Engineer: The target is a Pseudonocardiaceae protein containing a pyridoxamine 5'-phosphate oxidase N-terminal domain.

Target sequence: MTANSGPAPRTLTDDELVELLGKQRFGVLATVKRSGHPHLSTVLYQWDAKERVIRVSTTADRLKARQIRANPRVALHVSGPDVWSFAAVEGDAELVETTDGPDLAPDRRLTITFPATRLYGTALDVGPQAGG

Starting minibinder, 90 residues: SEKLEELRQLIKEFKKLVDYILEEIKKEGGSSESFKDALRAAEEFEKYVKDFESKGGNDEEAAYLAIRAFEEFMDAANDFAYEIAEEREQ

In silico complex, binder last:
């Protein structure tokens, strides 16, 4: 226990992480380049709390889609509503065809789908009790 | 309804993002597929937003189509930005 470090980060509970994911709309998706370095892109995501799955819409020719096809390991970083909190989701992604009908998507859209095999995050406790 | 109000607010925010990002990528310019895709998706987005607004912001399907066009725009704009960064490293 460190007494002199100031307010420490706390880990978020599963309920807090699920709530954060459900309230936010954008995240940074990390995919793996052929070189092994991460590729980062800002995405609009959907969180399915029941299935515990992240979904991101894309098309087959996008860099993130090509990278996932070669290496399915992905992560999503989602910042909370303040700078003190975040959720991170890790999983192995699949590319699933999105069937919205021919007239709505002439370029066949794919859904990047990955389960939250690991879900974690932290926050700083900076509310009214944060040292007065 | 509360859901429709959330959609109206979301589309308003997306419109600001598309306007800003589109201006930035047009300054850069280009002829790549991702650049063309971003322009096309922005046009689609603006069309569906106009449709949504013409129906008083009460048509969930129009909102959904606008959101789909926004997703495509962000995808293409992200790829375009990456391509430009690679070109400048040469």
């Amino acid at each position: 226990m460190t007494a002199n470090s100031g307010p420490a980060p706390r880990t978020l509970t599963d309920d807090e992480l699920v709530e954060l994911l459900g309230k936010q709309r954008f995240g940074v998706l990390a995919t793996v380049k052929r070189s092994g370095h991460p590729h980062l892109s800002t995405v609009l995501y959907q969180w399915d709390a029941k299935e515990r799955v992240i979904r991101v819409s894309t098309t087959a020719d996008r860099l993130k889609a090509r990278q996932i096809r070669a290496n399915p390991r992905v992560a999503l970083h989602v910042s909370g509503p303040d700078v003190w909190s975040f959720a991170a989701v890790e999983g192995d992604a699949e590319l699933v065809e999105t069937t919205d009908g021919p007239d709505l998507a002439p370029d066949r859209r794919l859904t990047i789908t990955f389960p939250a095999t690991r879900l974690y995050g932290t926050a700083l406790d900076v509310g009214p009790q944060a040292g007065g | 309804s509360e859901k429709l109000e959330e959609l109206r607010q979301l589309i308003k925010e997306f419109k600001k993002l598309v306007d800003y990002i589109l201006e930035e990528i047009k300054k850069e310019g280009g002829s790549s597929e991702s650049f063309k895709d971003a322009l096309r998706a922005a046009e689609e987005f603006e069309k569906y937003v106009k449709d949504f607004e013409s129906k008083g912001g009460n048509d969930e399907e129009a909102a959904y189509l606008a959101i789909r066009a926004f997703e495509e725009f962000m995808d293409a704009a992200n790829d375009f930005a990456y391509e430009i960064a690679e070109e400048r490293e040469q």

What is the site like?

Analyst: It spans strands, loops and a helix, with hydrophobic residues such as Phe26, Leu44 and Leu104 and basic ones such as Arg62, Lys64 and Arg109. The binder's third helix makes most of the contacts. All structures and outcomes here are computed, not measured.

Engineer: After Y64E, L65Y and E72D, does the binder bind more or less avidly?

Analyst: More avidly, the prediction suggests, so this design becomes the parent. Binder residue 65 shifts from target Leu104 to Pro102, whose ring suits an aromatic partner, and binder Arg68 gains packing on Pro102 and Arg109. Asp72 keeps the salt bridge to target Arg109, while position 64 has no steady contact. Their individual shares are unclear.

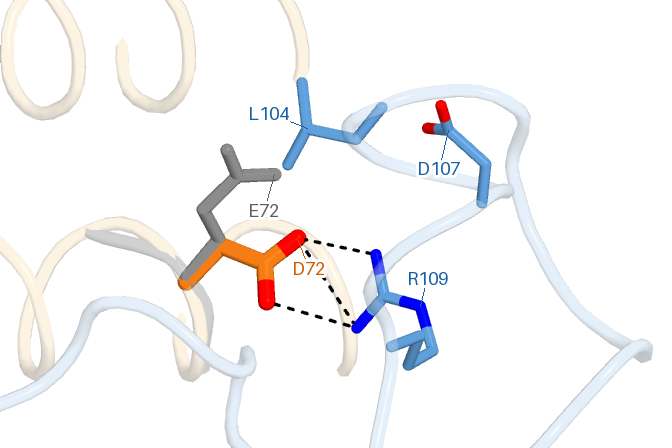
E72D near target Leu104, Asp107 and Arg109, with the old side chain gray, the new one orange and target residues blue. The close-ups each come from a single predicted structure, whose polar contacts are dashed; the text follows the consensus of the predictions, so the two can differ.

Engineer: Would A41F compromise the binder's hold?

Analyst: Yes, it is predicted to. In helix 2, Phe41 reaches target Leu104, which alanine does not, but binder Asp75 loses packing on Thr58 and Asn78 its hydrogen bond to Thr42's backbone. The added bulk may displace helix 3.

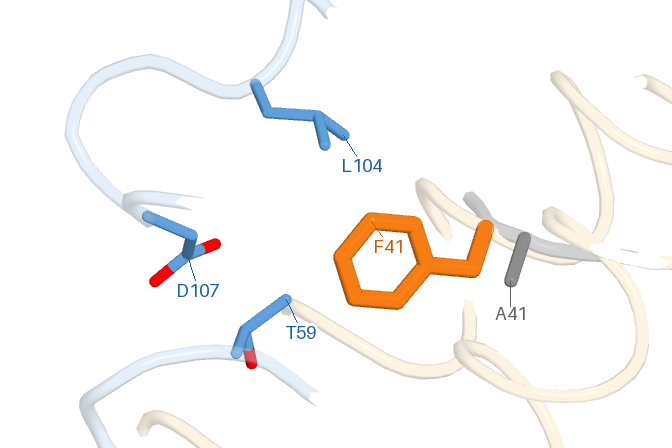
A41F with target Thr59, Leu104 and Asp107.

Engineer: Do E13A, E44L and Y82E make it a weaker binder?

Analyst: Yes, weaker in the prediction. The parent's Tyr82, late in helix 3, hydrogen-bonds to target Lys33 and packs on His39 and Leu63. Glutamate offers only a hydrogen bond to His39. The other two positions have little or no contact, so losing the ring is a plausible cause.

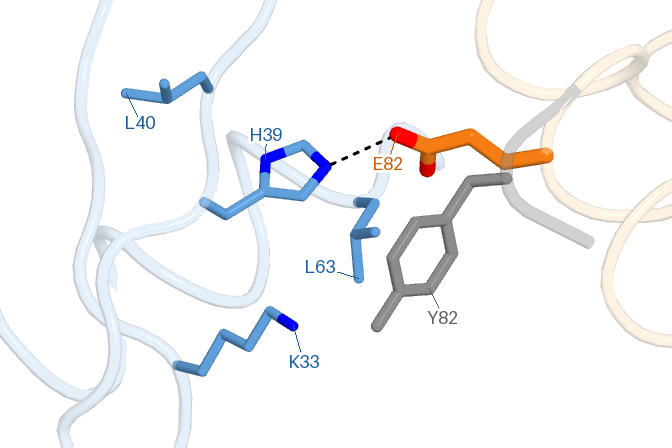
Y82E with target Lys33, His39, Leu40 and Leu63.

Engineer: Is binding more or less avid with E71D?

Analyst: Less avid, as modelled. Both acids lie against target Leu44, though the shorter one offers less hydrocarbon. Binder Glu6 also loses its salt bridge to Arg25, perhaps through a shift in the pose.

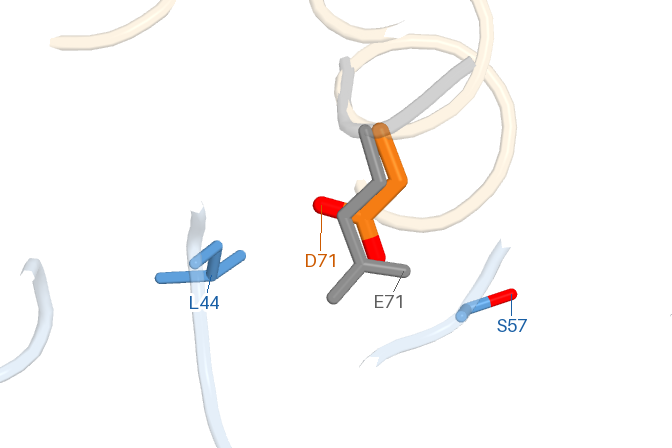
E71D with target Leu44 and Ser57.

Engineer: Would L10Y with R40E loosen the hold?

Analyst: Yes, the predicted loss is large. In helix 1, Tyr10 rests against target Arg25, which leucine only grazes. Position 40 has no steady contact either way, and binder Arg68 leaves Pro102. These contacts hardly explain so large a drop.

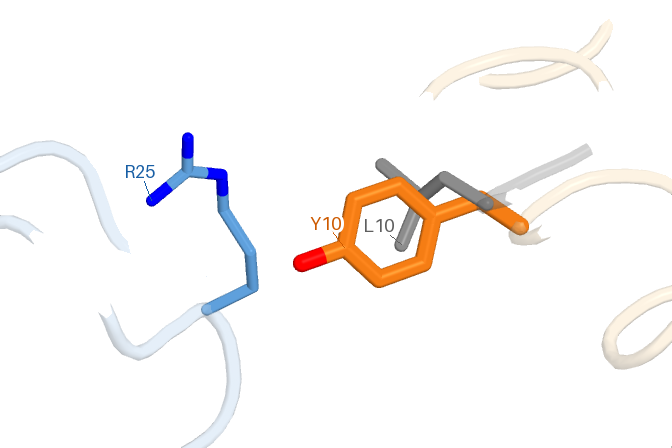
L10Y beside target Arg25.

Engineer: Does Y82F weaken the binder?

Analyst: Yes, binding is predicted to weaken. Phenylalanine preserves the packing on target His39 and Leu63 but cannot hydrogen-bond to Lys33, and binder Arg68 loses Pro102. The hydroxyl appears to matter.

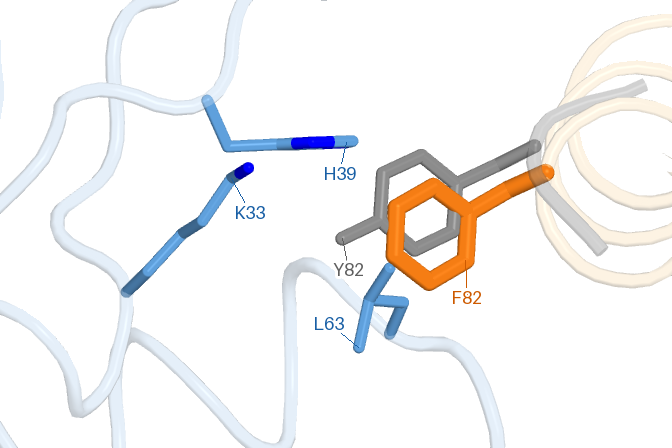
Y82F with target Lys33, His39 and Leu63.

Engineer: After D72E, is binding more or less avid?

Analyst: Less avid, by the prediction. Glutamate keeps the salt bridge to target Arg109 and even adds packing on it. This isolated reversal favors the parent's aspartate, perhaps because a shorter side chain makes the bridge with less flexibility to give up.

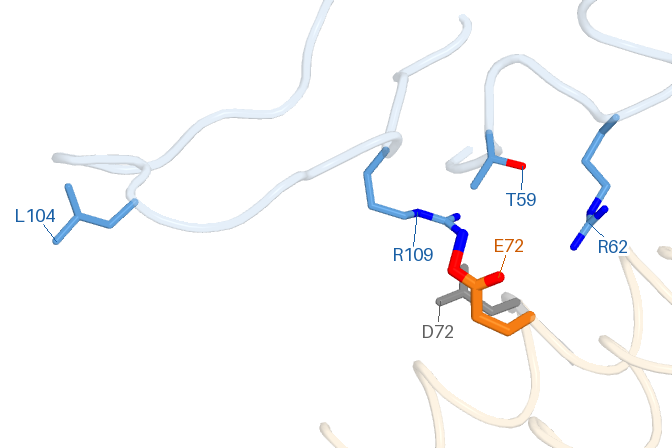
D72E with target Thr59, Arg62, Leu104 and Arg109.

Engineer: Would R40Y and D75R compromise the hold?

Analyst: Yes, severely in the prediction, and the pose becomes too uncertain to read. In the parent, Arg40 has no steady contact, whereas Asp75 hydrogen-bonds to target Thr58, packs on Arg62 and pairs with Lys64. Arginine probably clashes with that positive patch, though neither substitution is isolated.

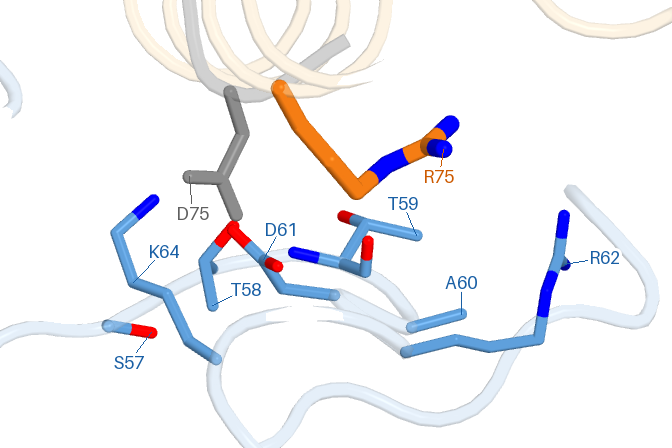
D75R with target Thr58, Arg62, Lys64 and neighbors.

Engineer: Do L17M and N78D make it a weaker binder?

Analyst: No, stronger by prediction, and this is the new parent. Met17 packs on target Phe26, which leucine only brushes. Asp78 trades asparagine's hydrogen bond to Thr42's backbone for one to target His39, contact with Ser41 and a salt bridge to Lys64. Either or both could be responsible.

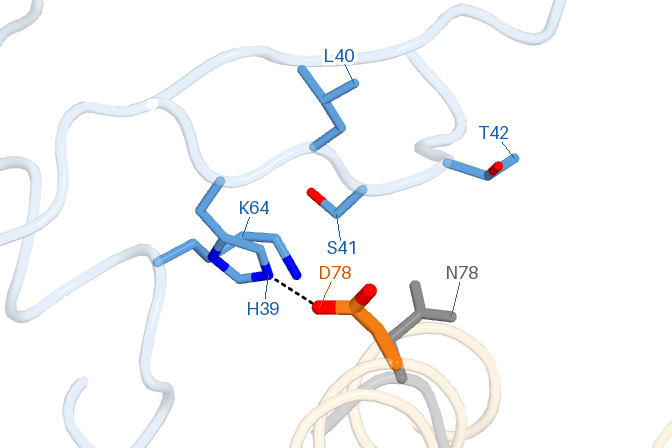
N78D with target His39, Ser41, Thr42 and Lys64.

Engineer: More or less avid with Y48F, R68Y and A76G?

Analyst: Far less avid, as computed. The parent's Arg68 hydrogen-bonds to target Pro102's backbone and packs on Pro102, Leu104 and Arg109, despite the latter's like charge. Tyr68 contacts only Arg109, and binder Asp72 switches from Arg109 to Arg62. Phe48 retains the contact with target Leu104. Gly76 still grazes Arg62 but may destabilize helix 3.

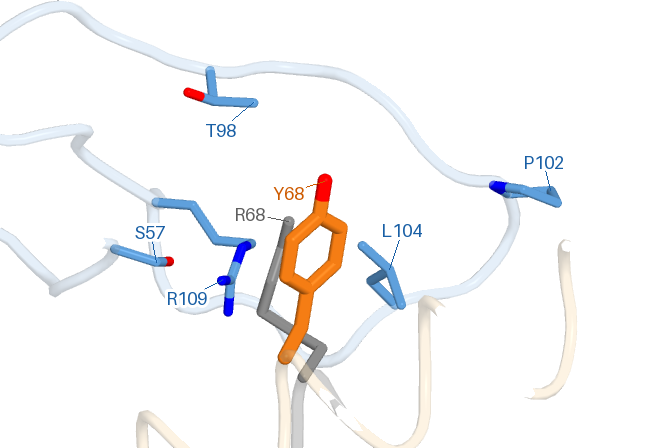
R68Y with target Pro102, Leu104 and Arg109.

Engineer: Would L7Y compromise the hold?

Analyst: No, the modelled hold tightens, making this the parent. Neither side chain at this helix 1 position steadily touches the target. Binder Glu6 regains Arg25 and Asp75 regains packing on Thr58, while other contacts lapse, so the benefit is presumably indirect.

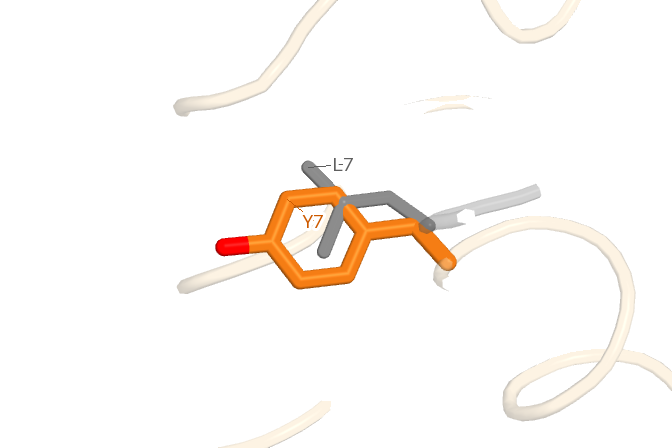
L7Y, with no target residue close enough to draw.

Engineer: Do D37E, Y48F and I67V weaken it?

Analyst: Yes, it is predicted to be much weaker. In helix 2, Glu37 keeps aspartate's bridge to target Arg62 but approaches Asp107 as well as Asp61, possibly adding repulsion. Residue 48 still meets target Leu104, and 67 still skims Leu44. Binder Glu6 loses Arg25, and Asp79 loses packing on Arg62. No single cause stands out.

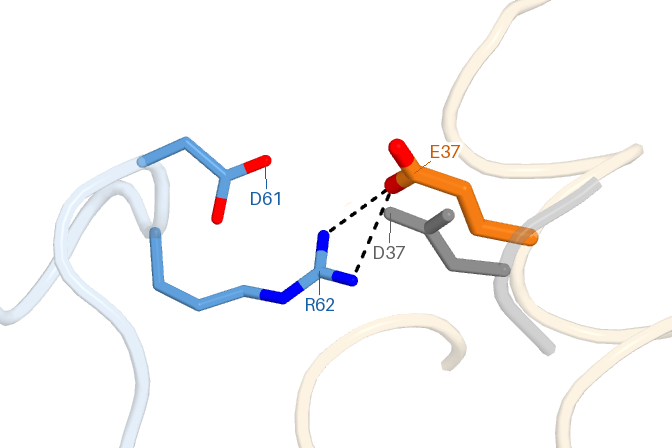
D37E with target Asp61 and Arg62.

Engineer: After F14M and E46L, is binding more or less avid?

Analyst: Apparently neither: predicted binding is about the same, and the parent stays. Binder Phe14 packs on target Phe26 and Leu44, whereas methionine only grazes Phe26. Binder Leu10 picks up Phe26, perhaps compensating. Position 46 has no steady contact.

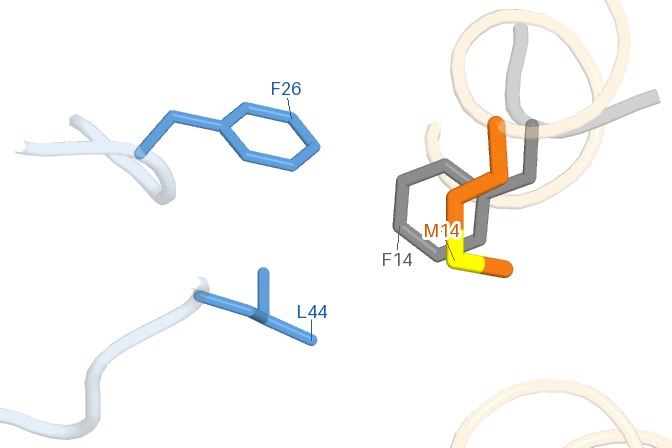
F14M with target Phe26 and Leu44.

Engineer: Would D37E with Y82F compromise the hold?

Analyst: Yes, the prediction says so. Phe82 keeps its packing but again lacks the hydrogen bond to target Lys33. Glu37 still bridges Arg62, now near target Asp107 instead of Asp61. Since Y82F alone scores poorly in an earlier parent, it may be explanation enough.

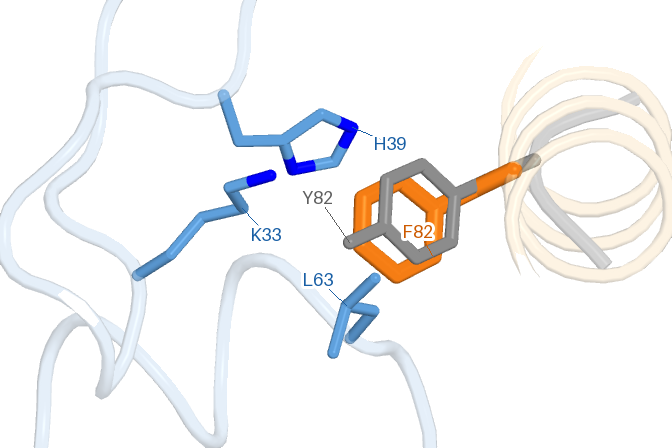
Y82F with target Lys33, His39 and Leu63.

Engineer: Do M17P and D78N make a weaker binder?

Analyst: Yes, far weaker as modelled. Pro17 loses target Phe26 and probably distorts helix 1. Asn78 returns to target Thr42's backbone, giving up His39, Ser41 and Lys64. With proline present, this cannot show what Asp78 alone is worth.

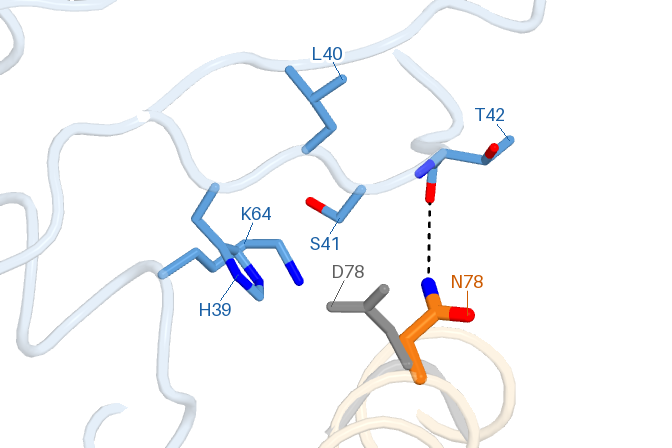
D78N with target His39, Ser41, Thr42 and Lys64.

Engineer: More or less avid after D37S and E64R?

Analyst: Much less avid, in the prediction. Serine cannot maintain the salt bridge to target Arg62, and binder residue 64 loses its light touch on Pro102. Binder Tyr65 leaves Leu104, while Arg68 and Tyr82 lose hydrogen bonds. Making the binder more positive may suit this basic site poorly.

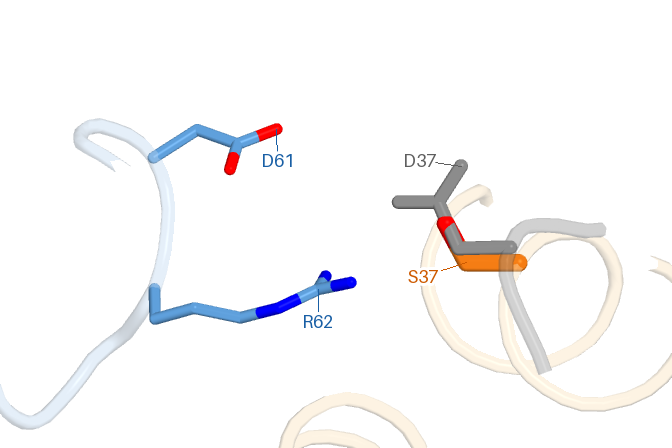
D37S with target Asp61 and Arg62.

Engineer: Which design is best overall?

Analyst: The one carrying L7Y, L17M, Y64E, L65Y, E72D and N78D. Its predicted binding is far better than the start's, with a confidently modelled interface.

Final sequence: SEKLEEYRQLIKEFKKMVDYILEEIKKEGGSSESFKDALRAAEEFEKYVKDFESKGGNDEEAAEYAIRAFEDFMDAADDFAYEIAEEREQ

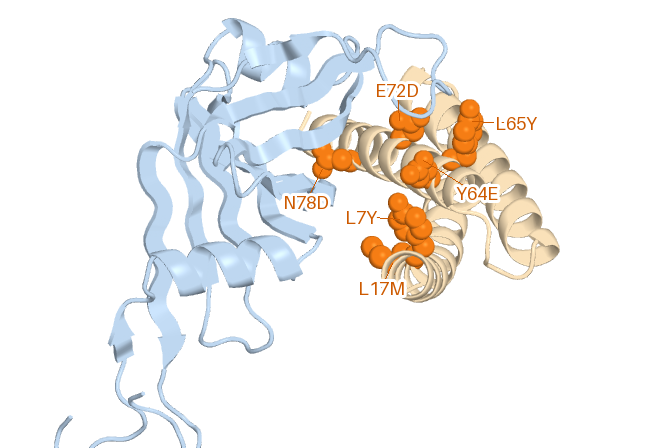
The final complex, with the target pale blue, the binder pale orange and side chains that differ from the start as orange spheres.

Engineer: So what does this target want from a binder?

Analyst: The predictions favor short acids facing its basic residues: binder Asp72 at Arg109, Asp75 and Asp78 at Lys64, and Asp37 and Asp79 at Arg62. Among these, only position 72 has an isolated comparison. They also favor Tyr82, with its ring on target His39 and Leu63 and its hydroxyl at Lys33, and the longer Glu71 against target Leu44.

Binder Tyr48, Tyr65 and Arg68 cover the target's Pro102–Leu104 loop. Met17, Phe70 and the apparently replaceable Phe14 supply hydrophobic contact with target Phe26, while Tyr7 seems to help indirectly.

The predictions disfavor phenylalanine at binder position 41 and dropping Tyr82's hydroxyl. Less certainly, since these substitutions come in groups, they argue against removing or reversing the interface acids, replacing Arg68, or putting proline or glycine inside the helices.